Scientist: The target is a pilus assembly protein from Mesorhizobium: MAAQEVMANITDDVARKLRTGQLRAVDVAGTNLRDMICTKLQIIVSQDCPNQLLVDLRQYTSFADAATAGFKIQNGDVVLTKGTATQSFSVTAGAAESRNMLRVFYKWPIMTDLLAKSMGGNKTLHFASVTWQNEPFDN

The starting minibinder is: QRRRRLRDRIRVRVVFVFEEDDDGGGGARRRAKFQVLFAFVLKQADRFLENDDFNFSSIARRLRRRVDDDDDDIVEFAVRALRAIARAAAQ

Here is the predicted structure of the unmutated complex.
Amino acid sequence: MAAQEVMANITDDVARKLRTGQLRAVDVAGTNLRDMICTKLQIIVSQDCPNQLLVDLRQYTSFADAATAGFKIQNGDVVLTKGTATQSFSVTAGAAESRNMLRVFYKWPIMTDLLAKSMGGNKTLHFASVTWQNEPFDN
Amino acid sequence: QRRRRLRDRIRVRVVFVFEEDDDGGGGARRRAKFQVLFAFVLKQADRFLENDDFNFSSIARRLRRRVDDDDDDIVEFAVRALRAIARAAAQ
Repeated sequence: MAAQEVMANITDDVARKLRTGQLRAVDVAGTNLRDMICTKLQIIVSQDCPNQLLVDLRQYTSFADAATAGFKIQNGDVVLTKGTATQSFSVTAGAAESRNMLRVFYKWPIMTDLLAKSMGGNKTLHFASVTWQNEPFDN
Repeated sequence: QRRRRLRDRIRVRVVFVFEEDDDGGGGARRRAKFQVLFAFVLKQADRFLENDDFNFSSIARRLRRRVDDDDDDIVEFAVRALRAIARAAAQ
């Protein structure tokens, strides 16, 4: 299984649990979401995942609003954007029925990329995201 | 109430590997094209939620006219995402 498919499946599973209300604000607070994703990724990563993984979870007023959220690469780092402005990474569980986007970036190598990097190969950014609307779960 | 099932079925999934060069590098053009197509897909999801008619065949044909360049995987992402929206609308 390709590493990007593993990350995509993990990201989708987290998004599904957020959509149904199985994961709530307390479950994703602080570094909990990053640590949860890193635990699931540990079978394919060989380095300190918490320093390589970037996670952003936000709600938006519409999918068109979410569409103005992007990212760029600056000085080897991922910088989130909203329109022409930049944003910090943040993790906030959305309210019931809110529209949400979960973005997961892994900078540097999954195990295969380590071999490429040691040989002077191209740097890669692995990206997975899911955009959805939450169910009307009880708060 | 019956809108809950339609609402629950819309998910836009993305999976890509990008070059990690700065915005002035060759990978920046590919990332920019992704953002444009992703925004287009998300706007179609809004139209679906508002009960607008959704013409997948017309939209997919326009996107696929660009199949023969470096960005084929980005176009195919957009087509696949639009097809998922169309399937949800048909339910």

Colleague: All structures and binding changes here are computed predictions, not measurements.

Scientist: Characterise the binding outcome of the first step, V12R in the binder.

Colleague: Greatly impaired binding is predicted. The binder's Val12 pairs its strand backbone with target Thr131, whereas the arginine variant cannot be placed reliably. A long, charged side chain may not fit here. The starting design remains the template, the best so far, on which each replacement is made.

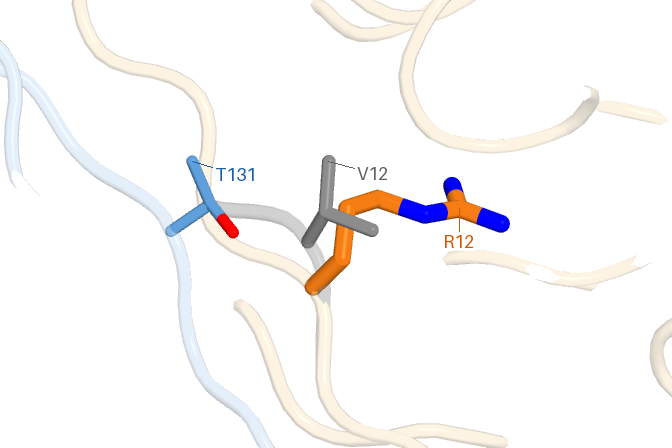
V12R beside target Thr131, with the old side chain gray, the new one orange and target residues blue. Each close-up shows one of several predicted models, with close polar atoms joined by dashes; the discussion ignores those that don't recur across predictions.

Scientist: What happens to binding when the binder carries E20L?

Colleague: Binding probably improves. This loop glutamate lies against target Lys123, Thr124 and Leu125. Leucine keeps those neighbours and also reaches target Ile73, Gly76 and Lys107, suggesting that a nonpolar side chain nestles better here. E20L joins the template.

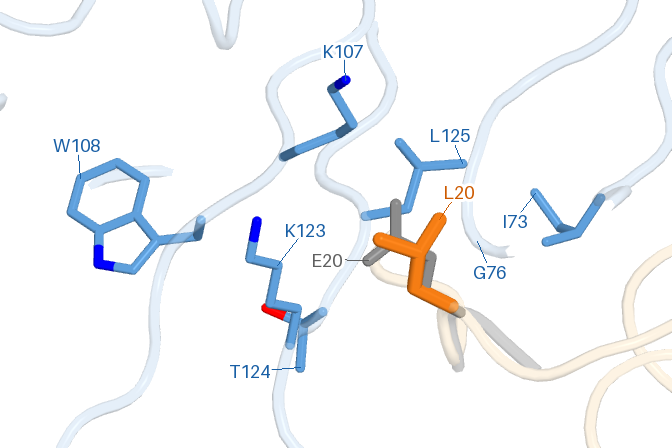
E20L among target Ile73, Gly76, Lys107, Lys123 and Leu125.

Scientist: Should I expect E50R to boost binding?

Colleague: No, expect about the same binding. Neither residue holds a lasting target contact from this spot on the binder's second helix, which may be why reversing the charge matters little. The template keeps Glu50.

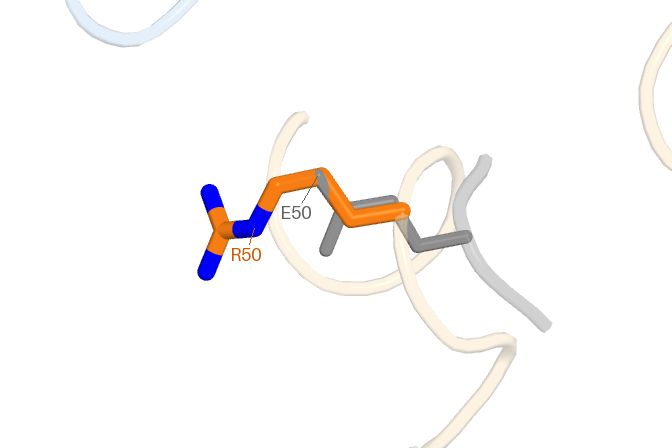
E50R, with no target residue near enough to draw.

Scientist: Tell me what F18L does to affinity for the target.

Colleague: It lowers predicted affinity sharply. Phe18, on the binder's strand, rests against target Phe71 and Phe127. Leucine keeps the backbone hydrogen bond to target Leu125 but loses Phe127, probably leaving this aromatic cluster underfilled. Phe18 stays.

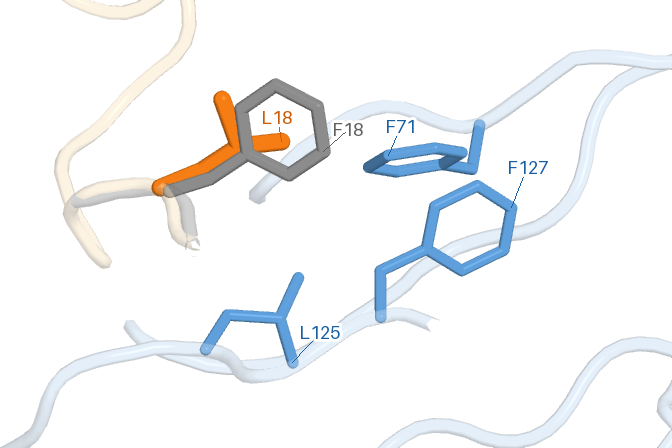
F18L with target Phe71, Leu125 and Phe127.

Scientist: Would V12A likely compromise the binder's hold on the target?

Colleague: Yes, severely, in the prediction. Alanine keeps valine's backbone bond to target Thr131, so its contacts don't explain the drop. Perhaps valine's branching, which favors a strand, matters. The template keeps valine.

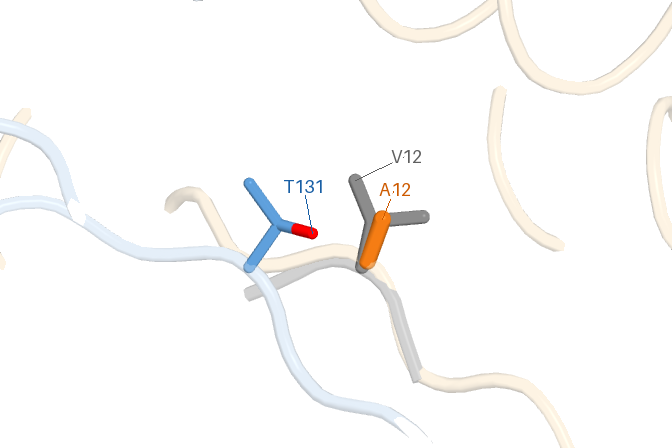
V12A beside target Thr131.

Scientist: Characterise the binding outcome of L49D.

Colleague: Impaired binding is predicted. Leu49, on the binder's second helix, leans on target Phe63, while aspartate finds no stable partner. A short, charged group presumably covers that ring poorly, so leucine stays.

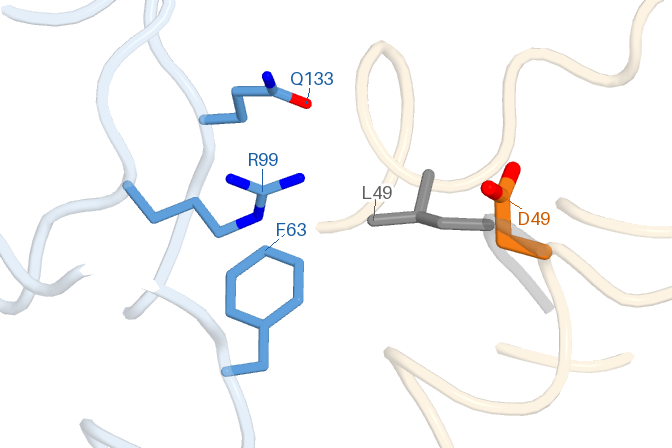
L49D with target Phe63, Arg99 and Gln133.

Scientist: What happens to binding when the binder carries R11H?

Colleague: Predicted binding stays about level. The binder's loop arginine forms a salt bridge with target Asp12 but sits near the target's positive Arg16 and Arg19. Histidine hydrogen-bonds to Asp12 and Arg19 instead, so reduced repulsion may offset the lost bridge. The template is unchanged.

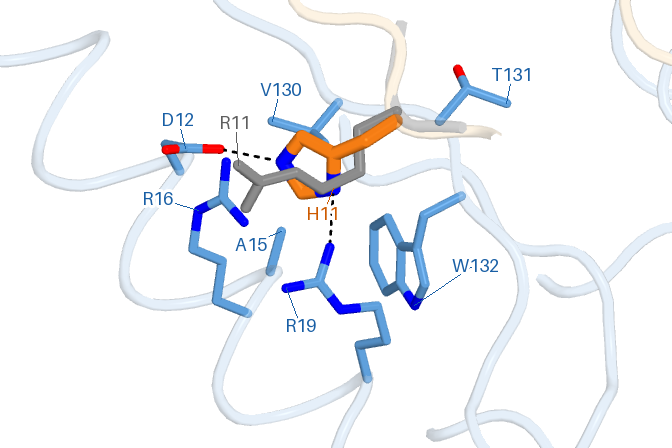
R11H among target Asp12, Arg16, Arg19 and Val130.

Scientist: Should I expect F18Y to boost binding?

Colleague: No, expect a decline. Like phenylalanine, tyrosine touches target Phe71 and Phe127, but its hydroxyl may be costly to bury there. Binder Arg13 also loses its salt bridge to target Asp12. The replacement is dropped.

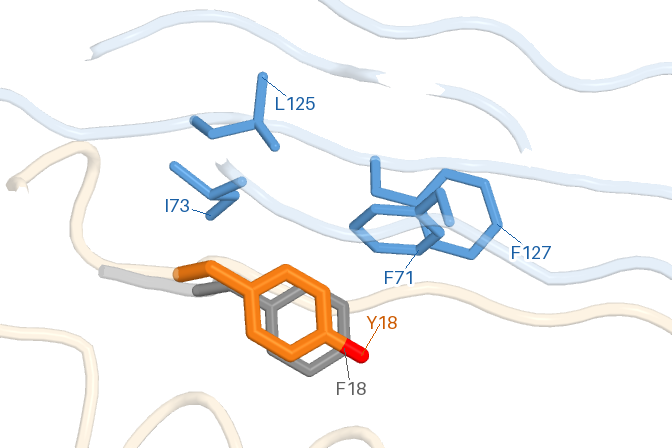
F18Y with target Phe71, Ile73, Leu125 and Phe127.

Scientist: Tell me what D8R does to affinity.

Colleague: It raises predicted affinity. Asp8, on the binder's first helix, only grazes target Arg19 and Glu135. Arginine forms a salt bridge with target Glu97 and lies against target Gln133, so a long, positive side chain seems to suit this acidic spot. Binder Glu50 also gains a bridge to target Arg99. D8R enters the template.

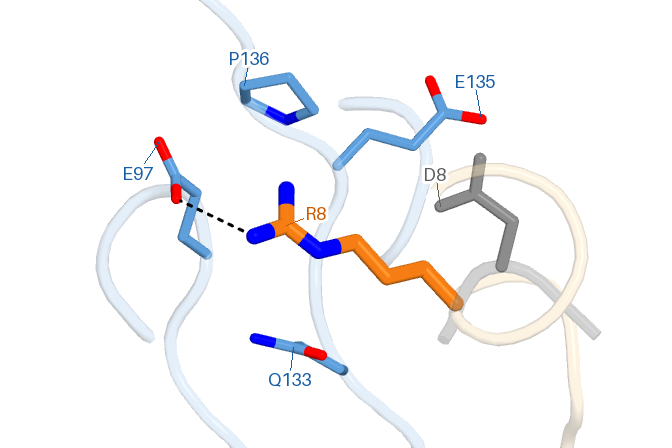
D8R near target Glu97, Gln133 and Glu135.

Scientist: Would R31I likely compromise the hold?

Colleague: Yes, the modelled hold weakens. Both residues meet target Phe71 and Ile73 from the binder's second helix, so the cause is unclear, although binder Val12 loses its contact with target Phe63. The template keeps Arg31.

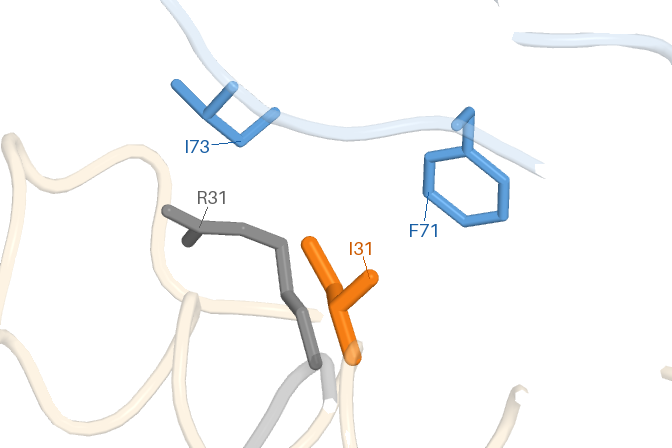
R31I beside target Phe71 and Ile73.

Scientist: Characterise the binding outcome of I10L.

Colleague: Improved binding is predicted. Both residues merely brush target Phe63, Thr131 and Trp132 from a binder loop, with leucine also skimming target Gln133. The benefit may be indirect, since binder Arg11 now meets target Ala15 and binder Phe38 meets target Phe127. I10L is carried forward.

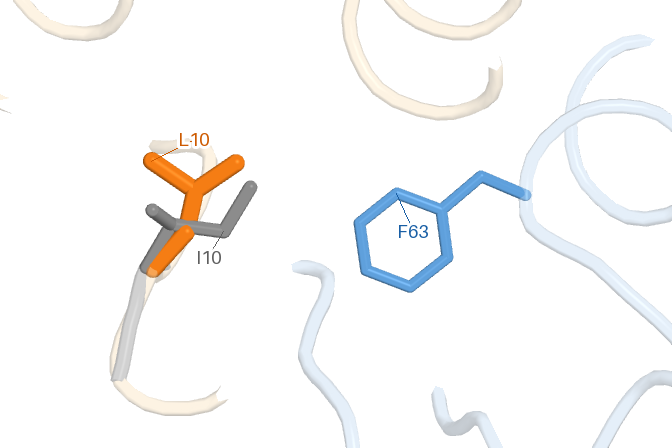
I10L near target Phe63.

Scientist: What happens to binding when the binder carries L42Q?

Colleague: Predicted binding deteriorates badly. Leu42, on the binder's second helix, sits against target Ala66, Ala67 and Thr131. With glutamine, no trustworthy bound arrangement emerges, perhaps because this largely nonpolar patch cannot satisfy an amide. Leucine stays.

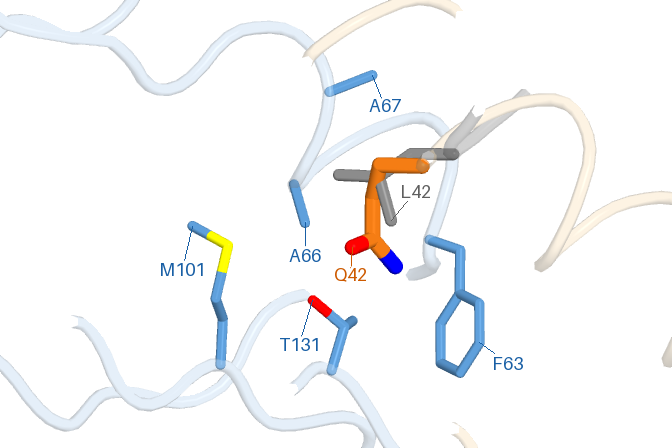
L42Q, laid onto the template's pose, with target Phe63, Ala66, Ala67, Met101 and Thr131.

Scientist: Should I expect V12M to boost binding?

Colleague: No, expect a steep decline. Methionine keeps valine's contact with target Phe63 and backbone bond to target Thr131, and adds packing on that threonine, but binder Arg8 loses its bridge to target Glu97. With arginine and alanine also faring badly, the site appears to need valine's size and branching. The template stands.

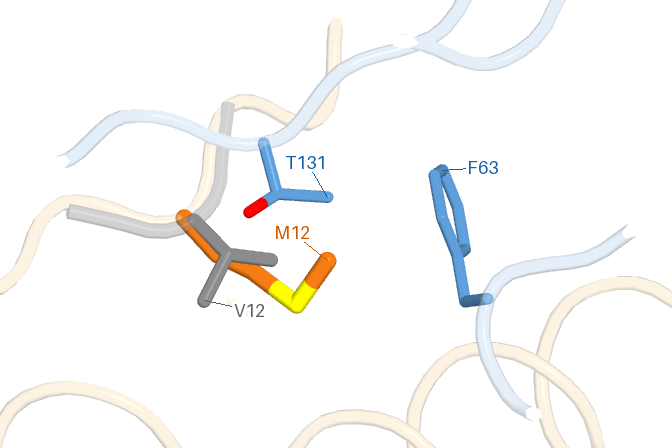
V12M with target Phe63 and Thr131.

Scientist: Tell me what V14R does to affinity.

Colleague: It greatly lowers computed affinity. The binder's Val14 rests on target Phe127 and pairs its backbone with target Ser129. Arginine makes only glancing contact with either, suggesting that its bulk and charge disturb the strand pairing. Valine is retained.

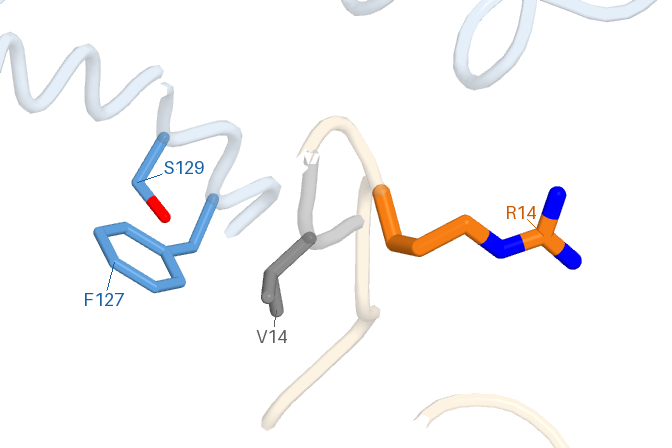
V14R beside target Phe127 and Ser129.

Scientist: Would Q35F likely compromise the hold?

Colleague: Yes, a weaker hold is expected. Gln35, on the binder's second helix, hydrogen-bonds to the backbone of target Ala67 and Ala69. Phenylalanine trades those bonds for packing against target Gly70 and Phe71, apparently a poor exchange. This step leaves the template alone.

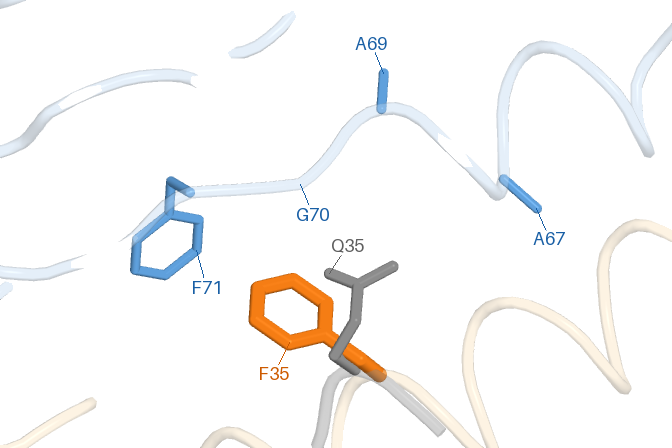
Q35F among target Ala67, Ala69, Gly70 and Phe71.

Scientist: Characterise the binding outcome of F18H.

Colleague: Heavily impaired binding is predicted. Histidine preserves the backbone bond to target Leu125 but touches target Ile73 in place of Phe71 and Phe127. A smaller, more polar ring seems unable to fill phenylalanine's role, so the template keeps Phe18.

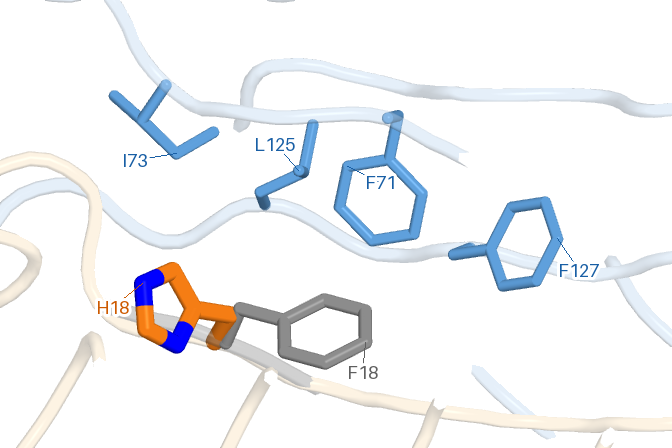
F18H with target Phe71, Ile73, Leu125 and Phe127.

Scientist: What happens to binding when the binder carries L42F?

Colleague: Modelled binding falls steeply. Phenylalanine keeps leucine's partners and adds target Phe63 and Met101, yet binder Val12 loses Phe63, and binder Arg11 loses its packing on target Ala15 and Arg16. The larger ring may wedge the surfaces apart. Leucine stays.

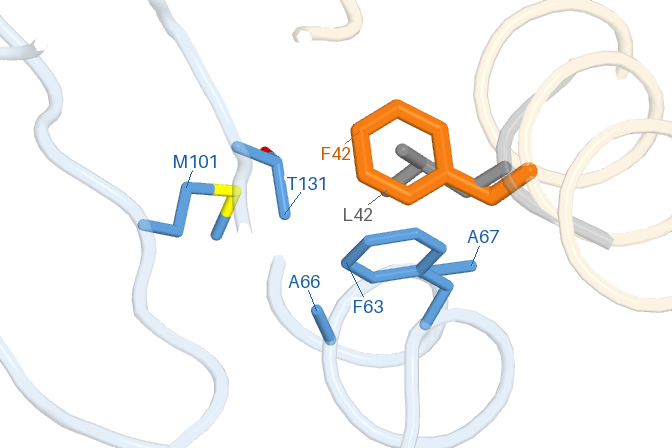
L42F among target Phe63, Ala66, Ala67, Met101 and Thr131.

Scientist: Which design is best overall?

Colleague: The template carrying D8R/I10L/E20L, predicted to bind far better than the start: QRRRRLRRRLRVRVVFVFELDDDGGGGARRRAKFQVLFAFVLKQADRFLENDDFNFSSIARRLRRRVDDDDDDIVEFAVRALRAIARAAAQ

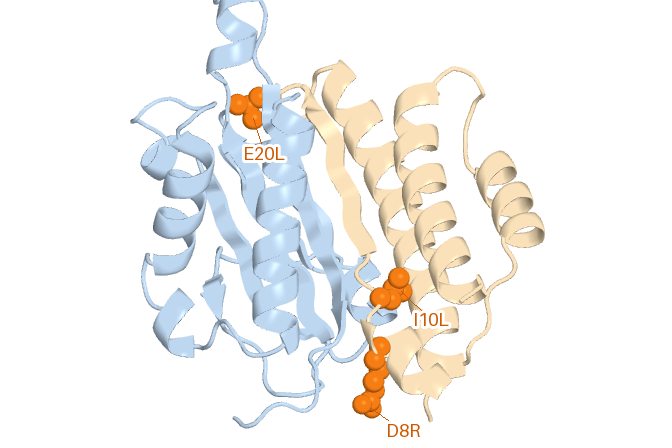
The whole final complex, with the target pale blue, the binder pale orange and the D8R/I10L/E20L side chains as orange spheres.

Scientist: What does this target want from a binder?

Colleague: The predictions favor a binder strand paired with the target's backbone from Leu125 to Thr131, with compact, branched valines at 12 and 14 and phenylalanine at 18 against target Phe71 and Phe127. On the binder's second helix, they favor leucine at 42 over target Ala66 and Ala67, leucine at 49 on target Phe63, glutamine at 35 to bond with the target's backbone, and arginine over isoleucine at 31.

The predicted gains lie beyond the ends of the binder's strand: a positive residue at 8 facing target Glu97, leucine at 10, and leucine at 20 near target Ile73 and Leu125. Binder positions 11 and 50 tolerate the replacements tried. The predictions argue against charge at binder positions 12, 14 and 49, added polarity at 18 and 42, and size changes at 12, 18 and 42, even when a larger side chain touches more of the target.